Client: The target is a Gp15 family bacteriophage protein: MPLLIDYIQDLDLIVSAFKAQYNISPDMILKLKGKEFIAYLSALSDDTLLSKVITARSLDDSQLSDGYKELKKRFKLNLRANENSASSALVSFAKAMGRKGL

The starting antibody Fv is: VH: QVQLVQSGAEVKKPGASVKVSCKASGYIFTVFALHWVRQAPGQGLEWMGWINTSNGDTNYAQKFQGRVTMTRDTSISTAYMELSRLRSDDTAVYYCARTMGVINLGIGMPFAYWGQGTLVTVSS VL: DIQMTQSPSSLSASVGDRVTITCRASQSISNIVNWYQQKPGKAPKLLIYAAKTLQSGVPSRFSGSGSGTDFTLTISSLQPEDFATYYCQQGYSLPFTFGQGTKVEIK

Co-folded model of the target and the binder:
Amino acid sequence: MPLLIDYIQDLDLIVSAFKAQYNISPDMILKLKGKEFIAYLSALSDDTLLSKVITARSLDDSQLSDGYKELKKRFKLNLRANENSASSALVSFAKAMGRKGL
Amino acid sequence: QVQLVQSGAEVKKPGASVKVSCKASGYIFTVFALHWVRQAPGQGLEWMGWINTSNGDTNYAQKFQGRVTMTRDTSISTAYMELSRLRSDDTAVYYCARTMGVINLGIGMPFAYWGQGTLVTVSS
Amino acid sequence: DIQMTQSPSSLSASVGDRVTITCRASQSISNIVNWYQQKPGKAPKLLIYAAKTLQSGVPSRFSGSGSGTDFTLTISSLQPEDFATYYCQQGYSLPFTFGQGTKVEIK
């Protein structure tokens, strides 16, 4: 199954979701262990924008409302090498944070 | 409203099989994983396994490997748990449970929504 | 498999008491512990996840703490509706496992 999230492209969605649901700032995210990061990520509710974007990416256009189709277009994943582990995910997030000066 | 409605209670003899259903509503079925957890009378909770509802992939606790099969039918938003070669210590309430977050494999997944439970009694 | 050892197995308490239930993992599981409440004849109800994050709709008298191997669920002022059995659950690795439960009874 292809990865439905990109930690560089989706950085702002991840930061926003962690603040909204956990009140965790970007600095505190960087202090998490890789498994802790994935645990928080996997527990994000379907009210967050990130979760809606992942939902839109996971479904065929025939299954999507117009609003979800727009989300899918706006947040279309670029083709990239996959990242499949908890430690890889946090490392990729940290690199994305460094690029944005966060 | 997220709802998980399970099939009714079952009485089985040792050696038989049971198939419990879990019908989901109030959310997009293929976006969230479903887990199965059982509870013997007067005992604690025991995780049995989970199914990725989008692709059908499963992971079973080793205790049940070879006896349990978890499936789903996306056209009716229903998951199934089948347990074969039943014995008296399989007497339990069987629950389906949905994760809080979208499909993500393997860690940190709290069970935010639960079915009402299905009592399976195995008696000689 | 990661064993979750819960203590005490049962306790008696009065309305208004502070109640503390502990859970110990057989290896480090970071903060990846969830807490559930179960009343007789009902499905479990999620209270706390990620050791200390309170589930929506759960009263603020419930709190969680801990990291690594030792975790605590605290009820700051026990209410009549809190008499139930409480379970911890590790979500760190498969198979997910639960503590044996703590039954909280009226004194």

Consultant: All structures and changes in binding discussed here are computed predictions, not laboratory measurements.

Client: With each chain numbered sequentially, the first trial is heavy-chain Phe32Leu/Val102Tyr. Phe32 rests against target Asp46, and Val102 against target Ser51 and Ile54. What happens?

Consultant: The design is predicted to bind worse, so the starting antibody remains the template, our best design so far. Leu32 makes no lasting contact, while Tyr102 meets target Asp46 and Ser51 but leaves Ile54. Lost hydrophobic packing may be the cost, though either substitution could be responsible.

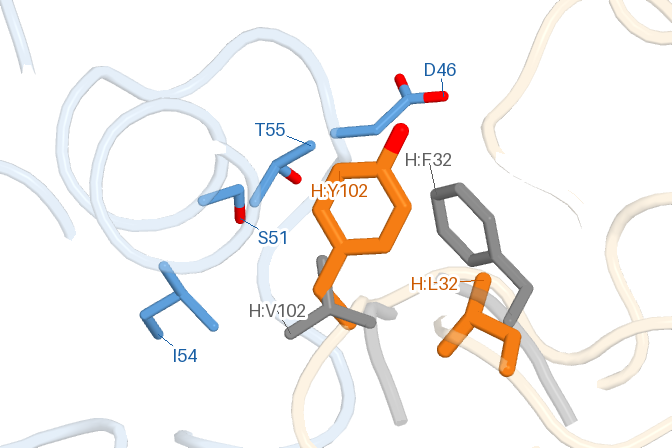
Heavy-chain Phe32Leu/Val102Tyr, with old side chains gray, new ones orange, and target Asp46, Ser51, Ile54 and Thr55 blue. Only one of the repeated predictions is pictured each time, with dashes for its possible hydrogen bonds; the text follows the consensus of the predictions, so the two can differ.

Client: Next come heavy-chain Thr30Leu and light-chain Thr53Val. Thr30 grazes target Leu59, and Thr53 lies against target Tyr22.

Consultant: The modelled interface improves, and both substitutions enter the template. Leu30 packs against Leu59, Val53 keeps Tyr22, and heavy-chain Ile28 gains target Tyr68. Nonpolar side chains plausibly suit these leucine and aromatic surfaces, but their contributions cannot be separated.

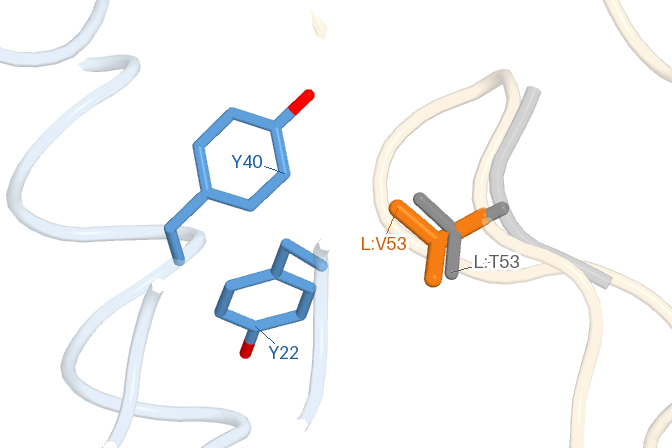
Light-chain Thr53Val beside target Tyr22 and Tyr40.

Client: What about heavy-chain Phe32Val with light-chain Val53Leu? The old residues touch target Asp46 and Tyr22, respectively.

Consultant: Predicted binding is about the same, so the template stays. Val32 loses Asp46, while Leu53 spans target Tyr22 and Tyr40. A loss on one chain may offset a gain on the other.

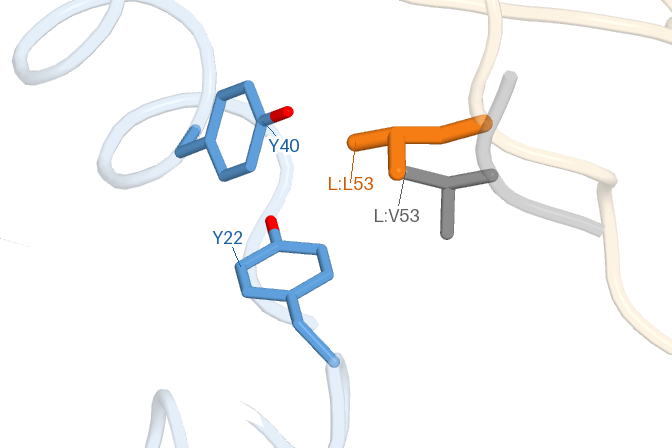
Light-chain Val53Leu with target Tyr22 and Tyr40.

Client: And heavy-chain Met100Tyr/Tyr113Lys, in CDR-H3? Met100 sits against target Ala43, and Tyr113 just brushes target Asp46.

Consultant: The calculation disfavors this pair. Tyr100 contacts target Ala43 and Ser45, but Lys113 finds no steady partner despite the nearby acid. Heavy-chain Ile28 and Val31 lose target Tyr68 and Thr55, suggesting that the disturbance spreads to CDR-H1.

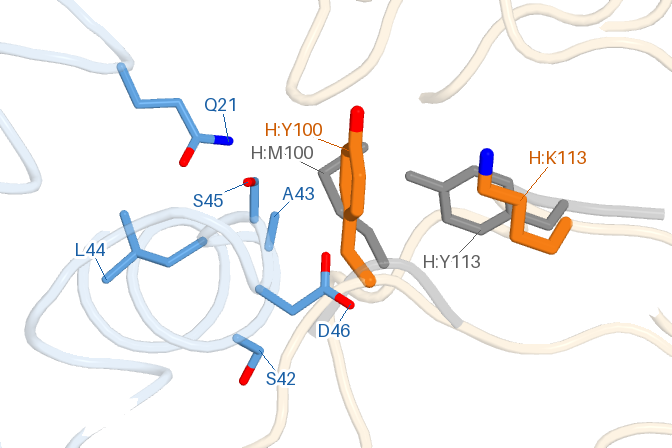
Heavy-chain Met100Tyr/Tyr113Lys near target Ala43, Ser45 and Asp46.

Client: How does heavy-chain Leu30Ile/Gly101Thr fare? Leu30 contacts target Leu59, while Gly101 skims target Ser42 and Leu44.

Consultant: It is expected to be a much weaker binder. Ile30 keeps Leu59, and Thr101 packs against Ser42 and Leu44, hydrogen-bonding to the latter's backbone. Those contacts do not explain the drop. Perhaps CDR-H3 needs the backbone freedom of glycine.

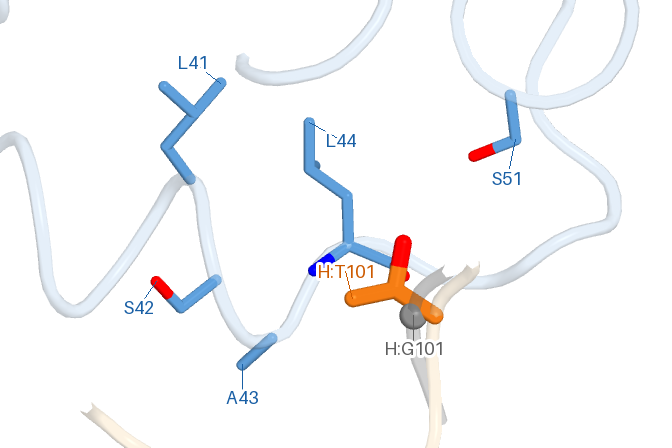
Heavy-chain Gly101Thr near target Ser42, Leu44 and Ser51.

Client: Now take heavy-chain Ala112Lys with light-chain Asn31Ile. Ala112 has no stable target contact, and Asn31, in CDR-L1, lies against target Glu36.

Consultant: This design is predicted to bind better and becomes the template. Ile31 covers target Glu36, Ala39 and Tyr40, while Lys112 stays off the target. Heavy-chain Met100 trades its packing against target Ala43 for a backbone hydrogen bond with target Asp46. Fuller coverage of the helix may help, but so may an indirect effect of the lysine.

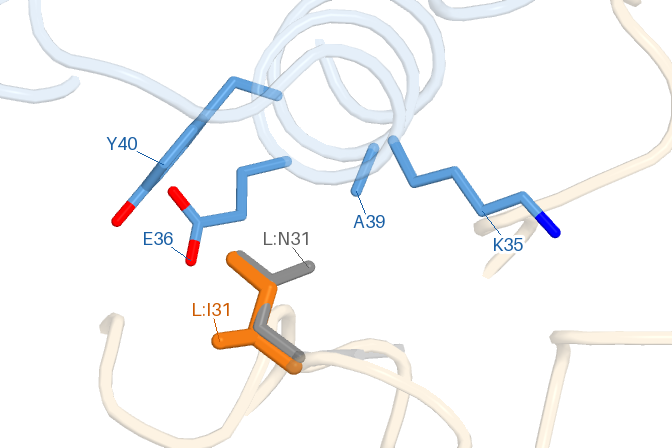
Light-chain Asn31Ile with target Glu36, Ala39 and Tyr40.

Client: What of heavy-chain Pro110Ala with light-chain Ile32Leu? Pro110 rests on target Ala43, and Ile32 on target Ala39.

Consultant: The modelled interface deteriorates sharply. Ala110 loses contact, and Leu32 only grazes Ala39. Target alanines offer little side chain to grip, so this patch probably demands a close fit, and proline may also brace CDR-H3.

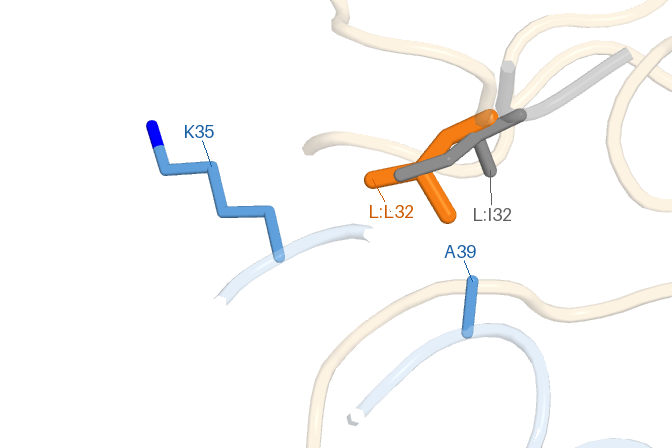
Light-chain Ile32Leu near target Lys35 and Ala39.

Client: Suppose light-chain Ile32Leu comes with heavy-chain Thr53Gly instead. Ile32 again starts on target Ala39, while this CDR-H2 threonine has no steady target partner.

Consultant: The prediction hardly moves, and the template is kept. Leu32 now packs against Ala39, and Gly53 stays out of contact. Leucine can thus be tolerated, which points toward Pro110Ala, alone or in combination, as the previous trial's problem.

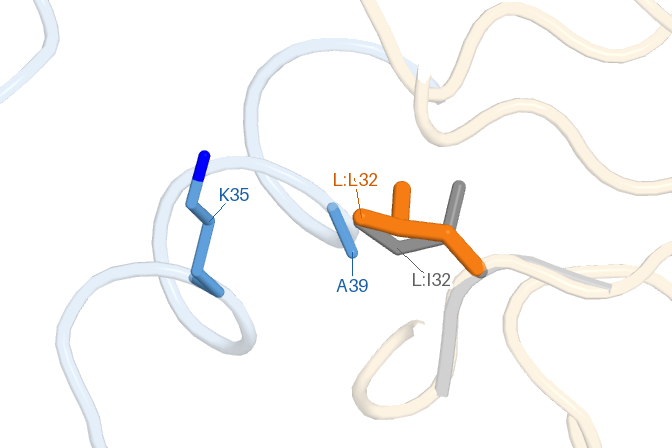
Light-chain Ile32Leu in this pairing, with target Lys35 and Ala39.

Client: Next is light-chain Tyr49Val/Tyr92Glu. Framework Tyr49 hydrogen-bonds to target Gln21 and touches target Tyr22 and Ala43. Tyr92, in CDR-L3, lies against target Lys35.

Consultant: By the model, this variant is less likely to bind. Glu92 forms a salt bridge with Lys35, but Val49 retains only a faint touch on Ala43. The new charge pair may not repay the loss of tyrosine's ring and hydroxyl at position 49.

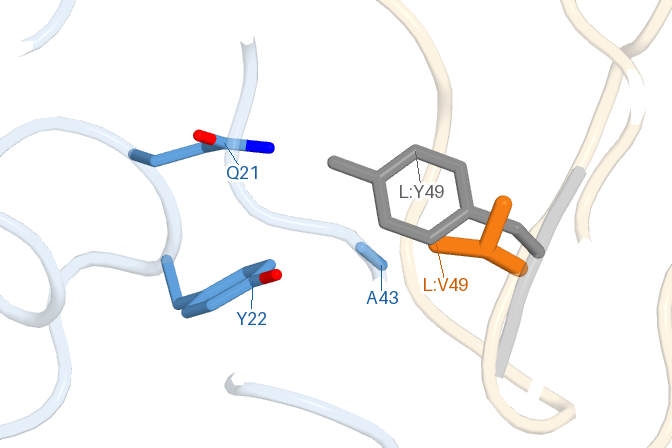
Light-chain Tyr49Val with target Gln21, Tyr22 and Ala43.

Client: And heavy-chain Gly108Ala with light-chain Ile31Phe? Gly108 skims target Ala39, Ser42 and Ala43, while Ile31 covers target Glu36, Ala39 and Tyr40.

Consultant: The calculation has no clear preference, so neither is adopted. Phe31 keeps Glu36 and Tyr40 but leaves Ala39, which Ala108 now packs against. Coverage of the helix seems simply redistributed.

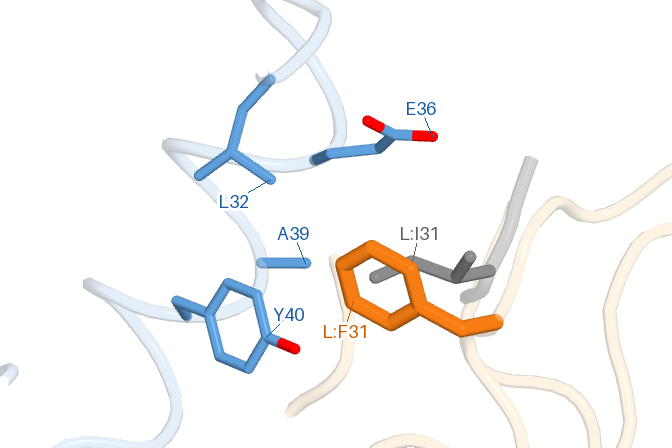
Light-chain Ile31Phe beside target Glu36, Ala39 and Tyr40.

Client: What does heavy-chain Ile103Leu/Gly108Arg do? Ile103 nestles against target Leu41, Ser42 and Ile54, and Gly108 lightly touches target Ala39, Ser42 and Ala43.

Consultant: Expected binding stays level, leaving the template in place. Leu103 disengages, but Arg108 makes a backbone hydrogen bond to Ser42, and heavy-chain Asn104 reaches target Pro2 and Leu3. The loop appears to find a comparable alternative arrangement.

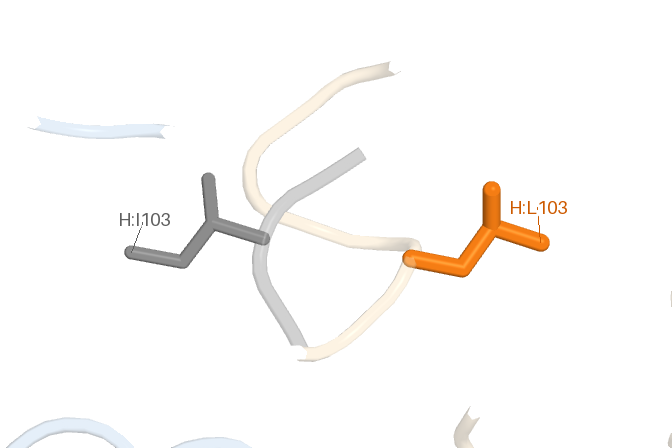
Heavy-chain Ile103Leu, with the old binder laid onto the new pose and no target residue close enough to draw.

Client: Consider light-chain Ile31Asn/Val53Phe. Ile31 contacts target Glu36, Ala39 and Tyr40, and in this template Val53 touches target Tyr22 and Tyr40.

Consultant: It is about as likely to bind, by the model, and the template stands. Asn31 keeps Glu36 and hydrogen-bonds to Tyr40, while Phe53 meets both tyrosines. Either phenylalanine compensates for the reversion, or isoleucine matters less than its contacts suggest.

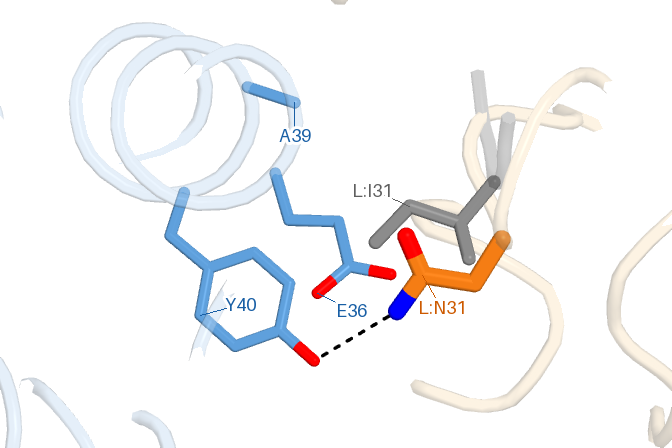
Light-chain Ile31Asn near target Glu36, Ala39 and Tyr40.

Client: How about heavy-chain Leu30Met with light-chain Ala50Leu? Leu30 rests on target Leu59, and Ala50, in CDR-L2, scarcely reaches target Tyr40.

Consultant: The modelled interface is neither better nor worse, so neither carries forward. Leu50 packs against target Ala39, Tyr40 and Ala43, while Met30 merely brushes target Leu59 and Gln63. Fuller packing at one site may balance looser packing at the other.

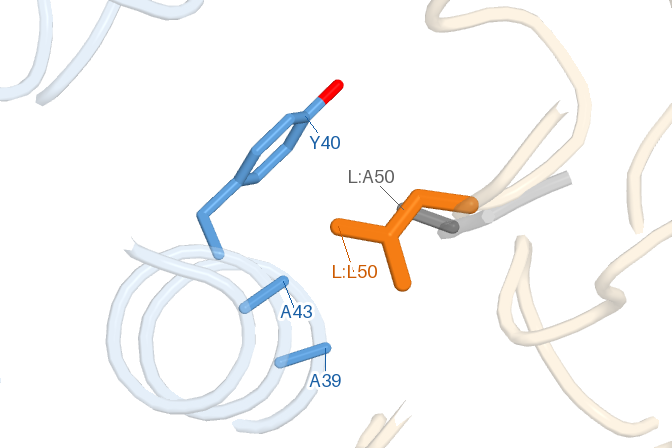
Light-chain Ala50Leu with target Ala39, Tyr40 and Ala43.

Client: Then there is heavy-chain Gly101Pro/Leu105Tyr. Gly101 grazes target Ser42, Leu44 and Asp46, while Leu105 contacts target Ile38 and Asn84.

Consultant: This pair is strongly disfavored by the calculation. Pro101 presses against target Leu44, Ser45, Asp46 and Ser51, and Tyr105 keeps Ile38 while hydrogen-bonding to target Tyr7. However, heavy-chain Met100 loses its bond to Asp46, and heavy-chain Val102 leaves target Ser51 and Ile54. As with threonine, replacing Gly101 may distort the loop, though neither trial isolates that change.

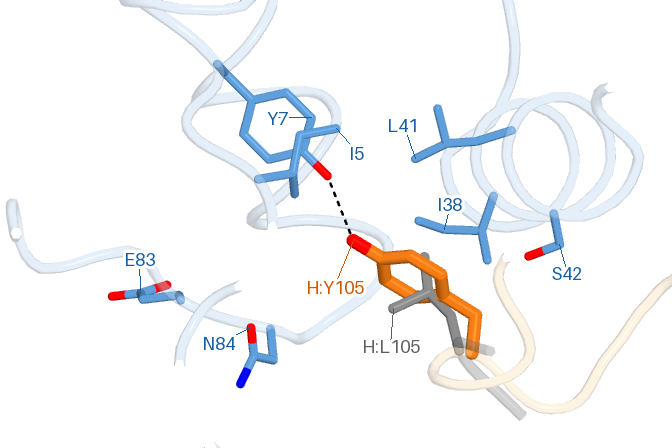
Heavy-chain Leu105Tyr among target Tyr7, Ile38, Leu41 and Asn84.

Client: What follows from heavy-chain Ile107Leu/Tyr113Ser? Ile107 touches target Ile38 and makes a backbone hydrogen bond to target Ser42. Tyr113 has only glancing contact with target Asp46.

Consultant: Predicted binding is essentially unchanged, as is the template. Leu107 preserves those interactions and adds target Lys35, while Ser113 sits clear. Leucine apparently fills the same hydrophobic role, and the tyrosine seems to contribute little.

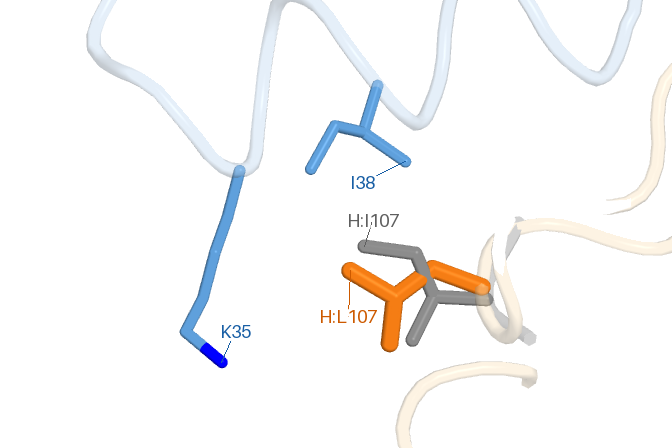
Heavy-chain Ile107Leu beside target Lys35 and Ile38.

Client: And heavy-chain Met100Phe/Pro110Ala? Met100 bonds backbone to backbone with target Asp46, and Pro110 sits on target Ala43.

Consultant: The result is expected to be a weaker binder. Phe100 packs against Ala43 but lacks the Asp46 bond, and Ala110 again loses contact. This fits a role for the proline, although an aromatic residue at position 100 may also be unhelpful.

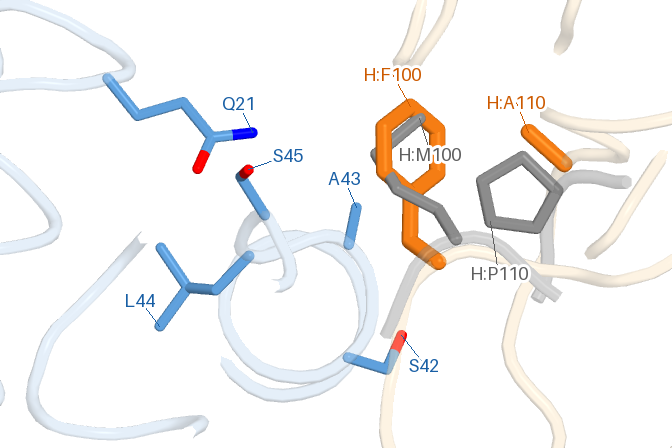
Heavy-chain Met100Phe/Pro110Ala near target Ser42, Ala43 and Ser45.

Client: What about heavy-chain Leu30Thr/Met100Leu? Leu30 lies against target Leu59, and Met100 has that backbone bond to target Asp46.

Consultant: The calculation rates it about equal to the template, which is retained. Thr30 only brushes Leu59, and Leu100 exchanges the bond for packing against target Ser45. Neither old interaction looks indispensable.

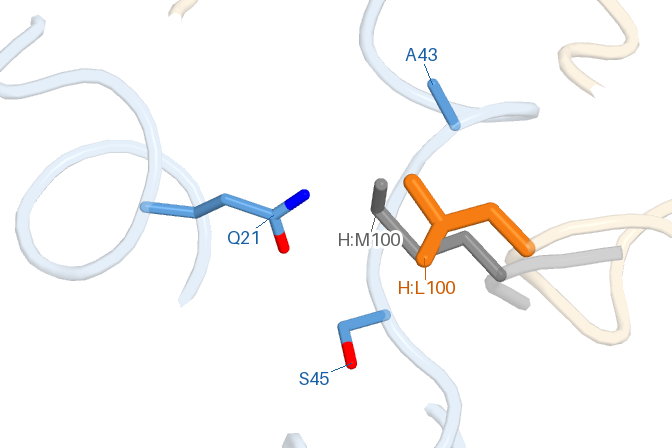
Heavy-chain Met100Leu with target Gln21, Ala43 and Ser45.

Client: How does heavy-chain Arg98Lys fare with light-chain Tyr49Ser? Arg98 forms a salt bridge with target Asp46, and Tyr49 engages target Gln21, Tyr22 and Ala43.

Consultant: It is predicted to bind far worse. Lys98 keeps the charge but loses the bridge, perhaps because it lacks arginine's reach and broad charged tip. Ser49 just grazes Ala43. Either loss could account for the decline.

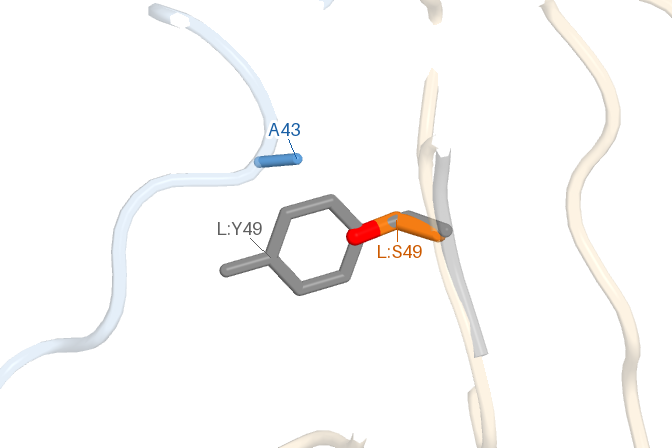
Light-chain Tyr49Ser near target Ala43, with the old binder laid onto the new pose.

Client: Which design comes out best overall?

Consultant: The template carrying heavy-chain Thr30Leu/Ala112Lys and light-chain Asn31Ile/Thr53Val. It is predicted to bind better than the starting antibody, with a confidently modelled interface.

Its sequence is: VH: QVQLVQSGAEVKKPGASVKVSCKASGYIFLVFALHWVRQAPGQGLEWMGWINTSNGDTNYAQKFQGRVTMTRDTSISTAYMELSRLRSDDTAVYYCARTMGVINLGIGMPFKYWGQGTLVTVSS VL: DIQMTQSPSSLSASVGDRVTITCRASQSISIIVNWYQQKPGKAPKLLIYAAKVLQSGVPSRFSGSGSGTDFTLTISSLQPEDFATYYCQQGYSLPFTFGQGTKVEIK

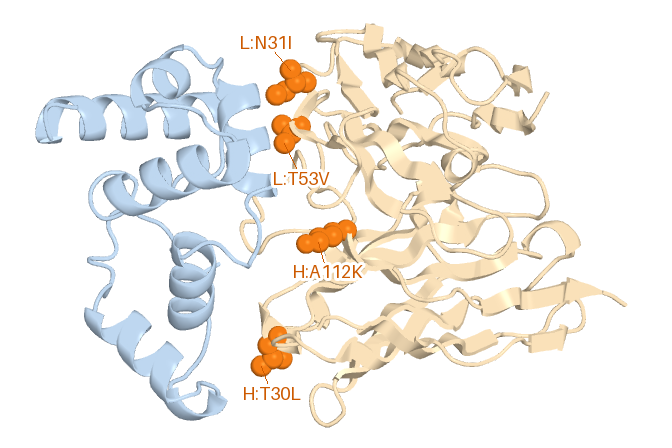
The final complex, with the target pale blue, the binder pale orange and side chains that differ from the start as orange spheres.

Client: So what does this target want from a binder?

Consultant: The predictions favor mostly nonpolar coverage, supported by well-placed polar contacts. Aliphatic heavy-chain residues 102, 103, 105 and 107 cover the helical surface around target Ile38, Leu41 and Ile54, while heavy-chain Ile28, Leu30 and Val31 gather at target Leu59. Hydrophobic light-chain residues 31, 32 and 53 suit the patch formed by target Tyr22, Ala39 and Tyr40, with some latitude in side chain.

The predictions also favor keeping heavy-chain Gly101 and Pro110, probably for loop shape and close fit, heavy-chain Arg98 opposite target Asp46, and light-chain Tyr49 against target Gln21 and Tyr22. They argue against adding a side chain at heavy-chain 101, shrinking light-chain 49 and, more tentatively, placing aromatics at heavy-chain 100 or 102. Because the substitutions come in pairs, each of these preferences is an inference, and extra contacts alone do not ensure better predicted binding.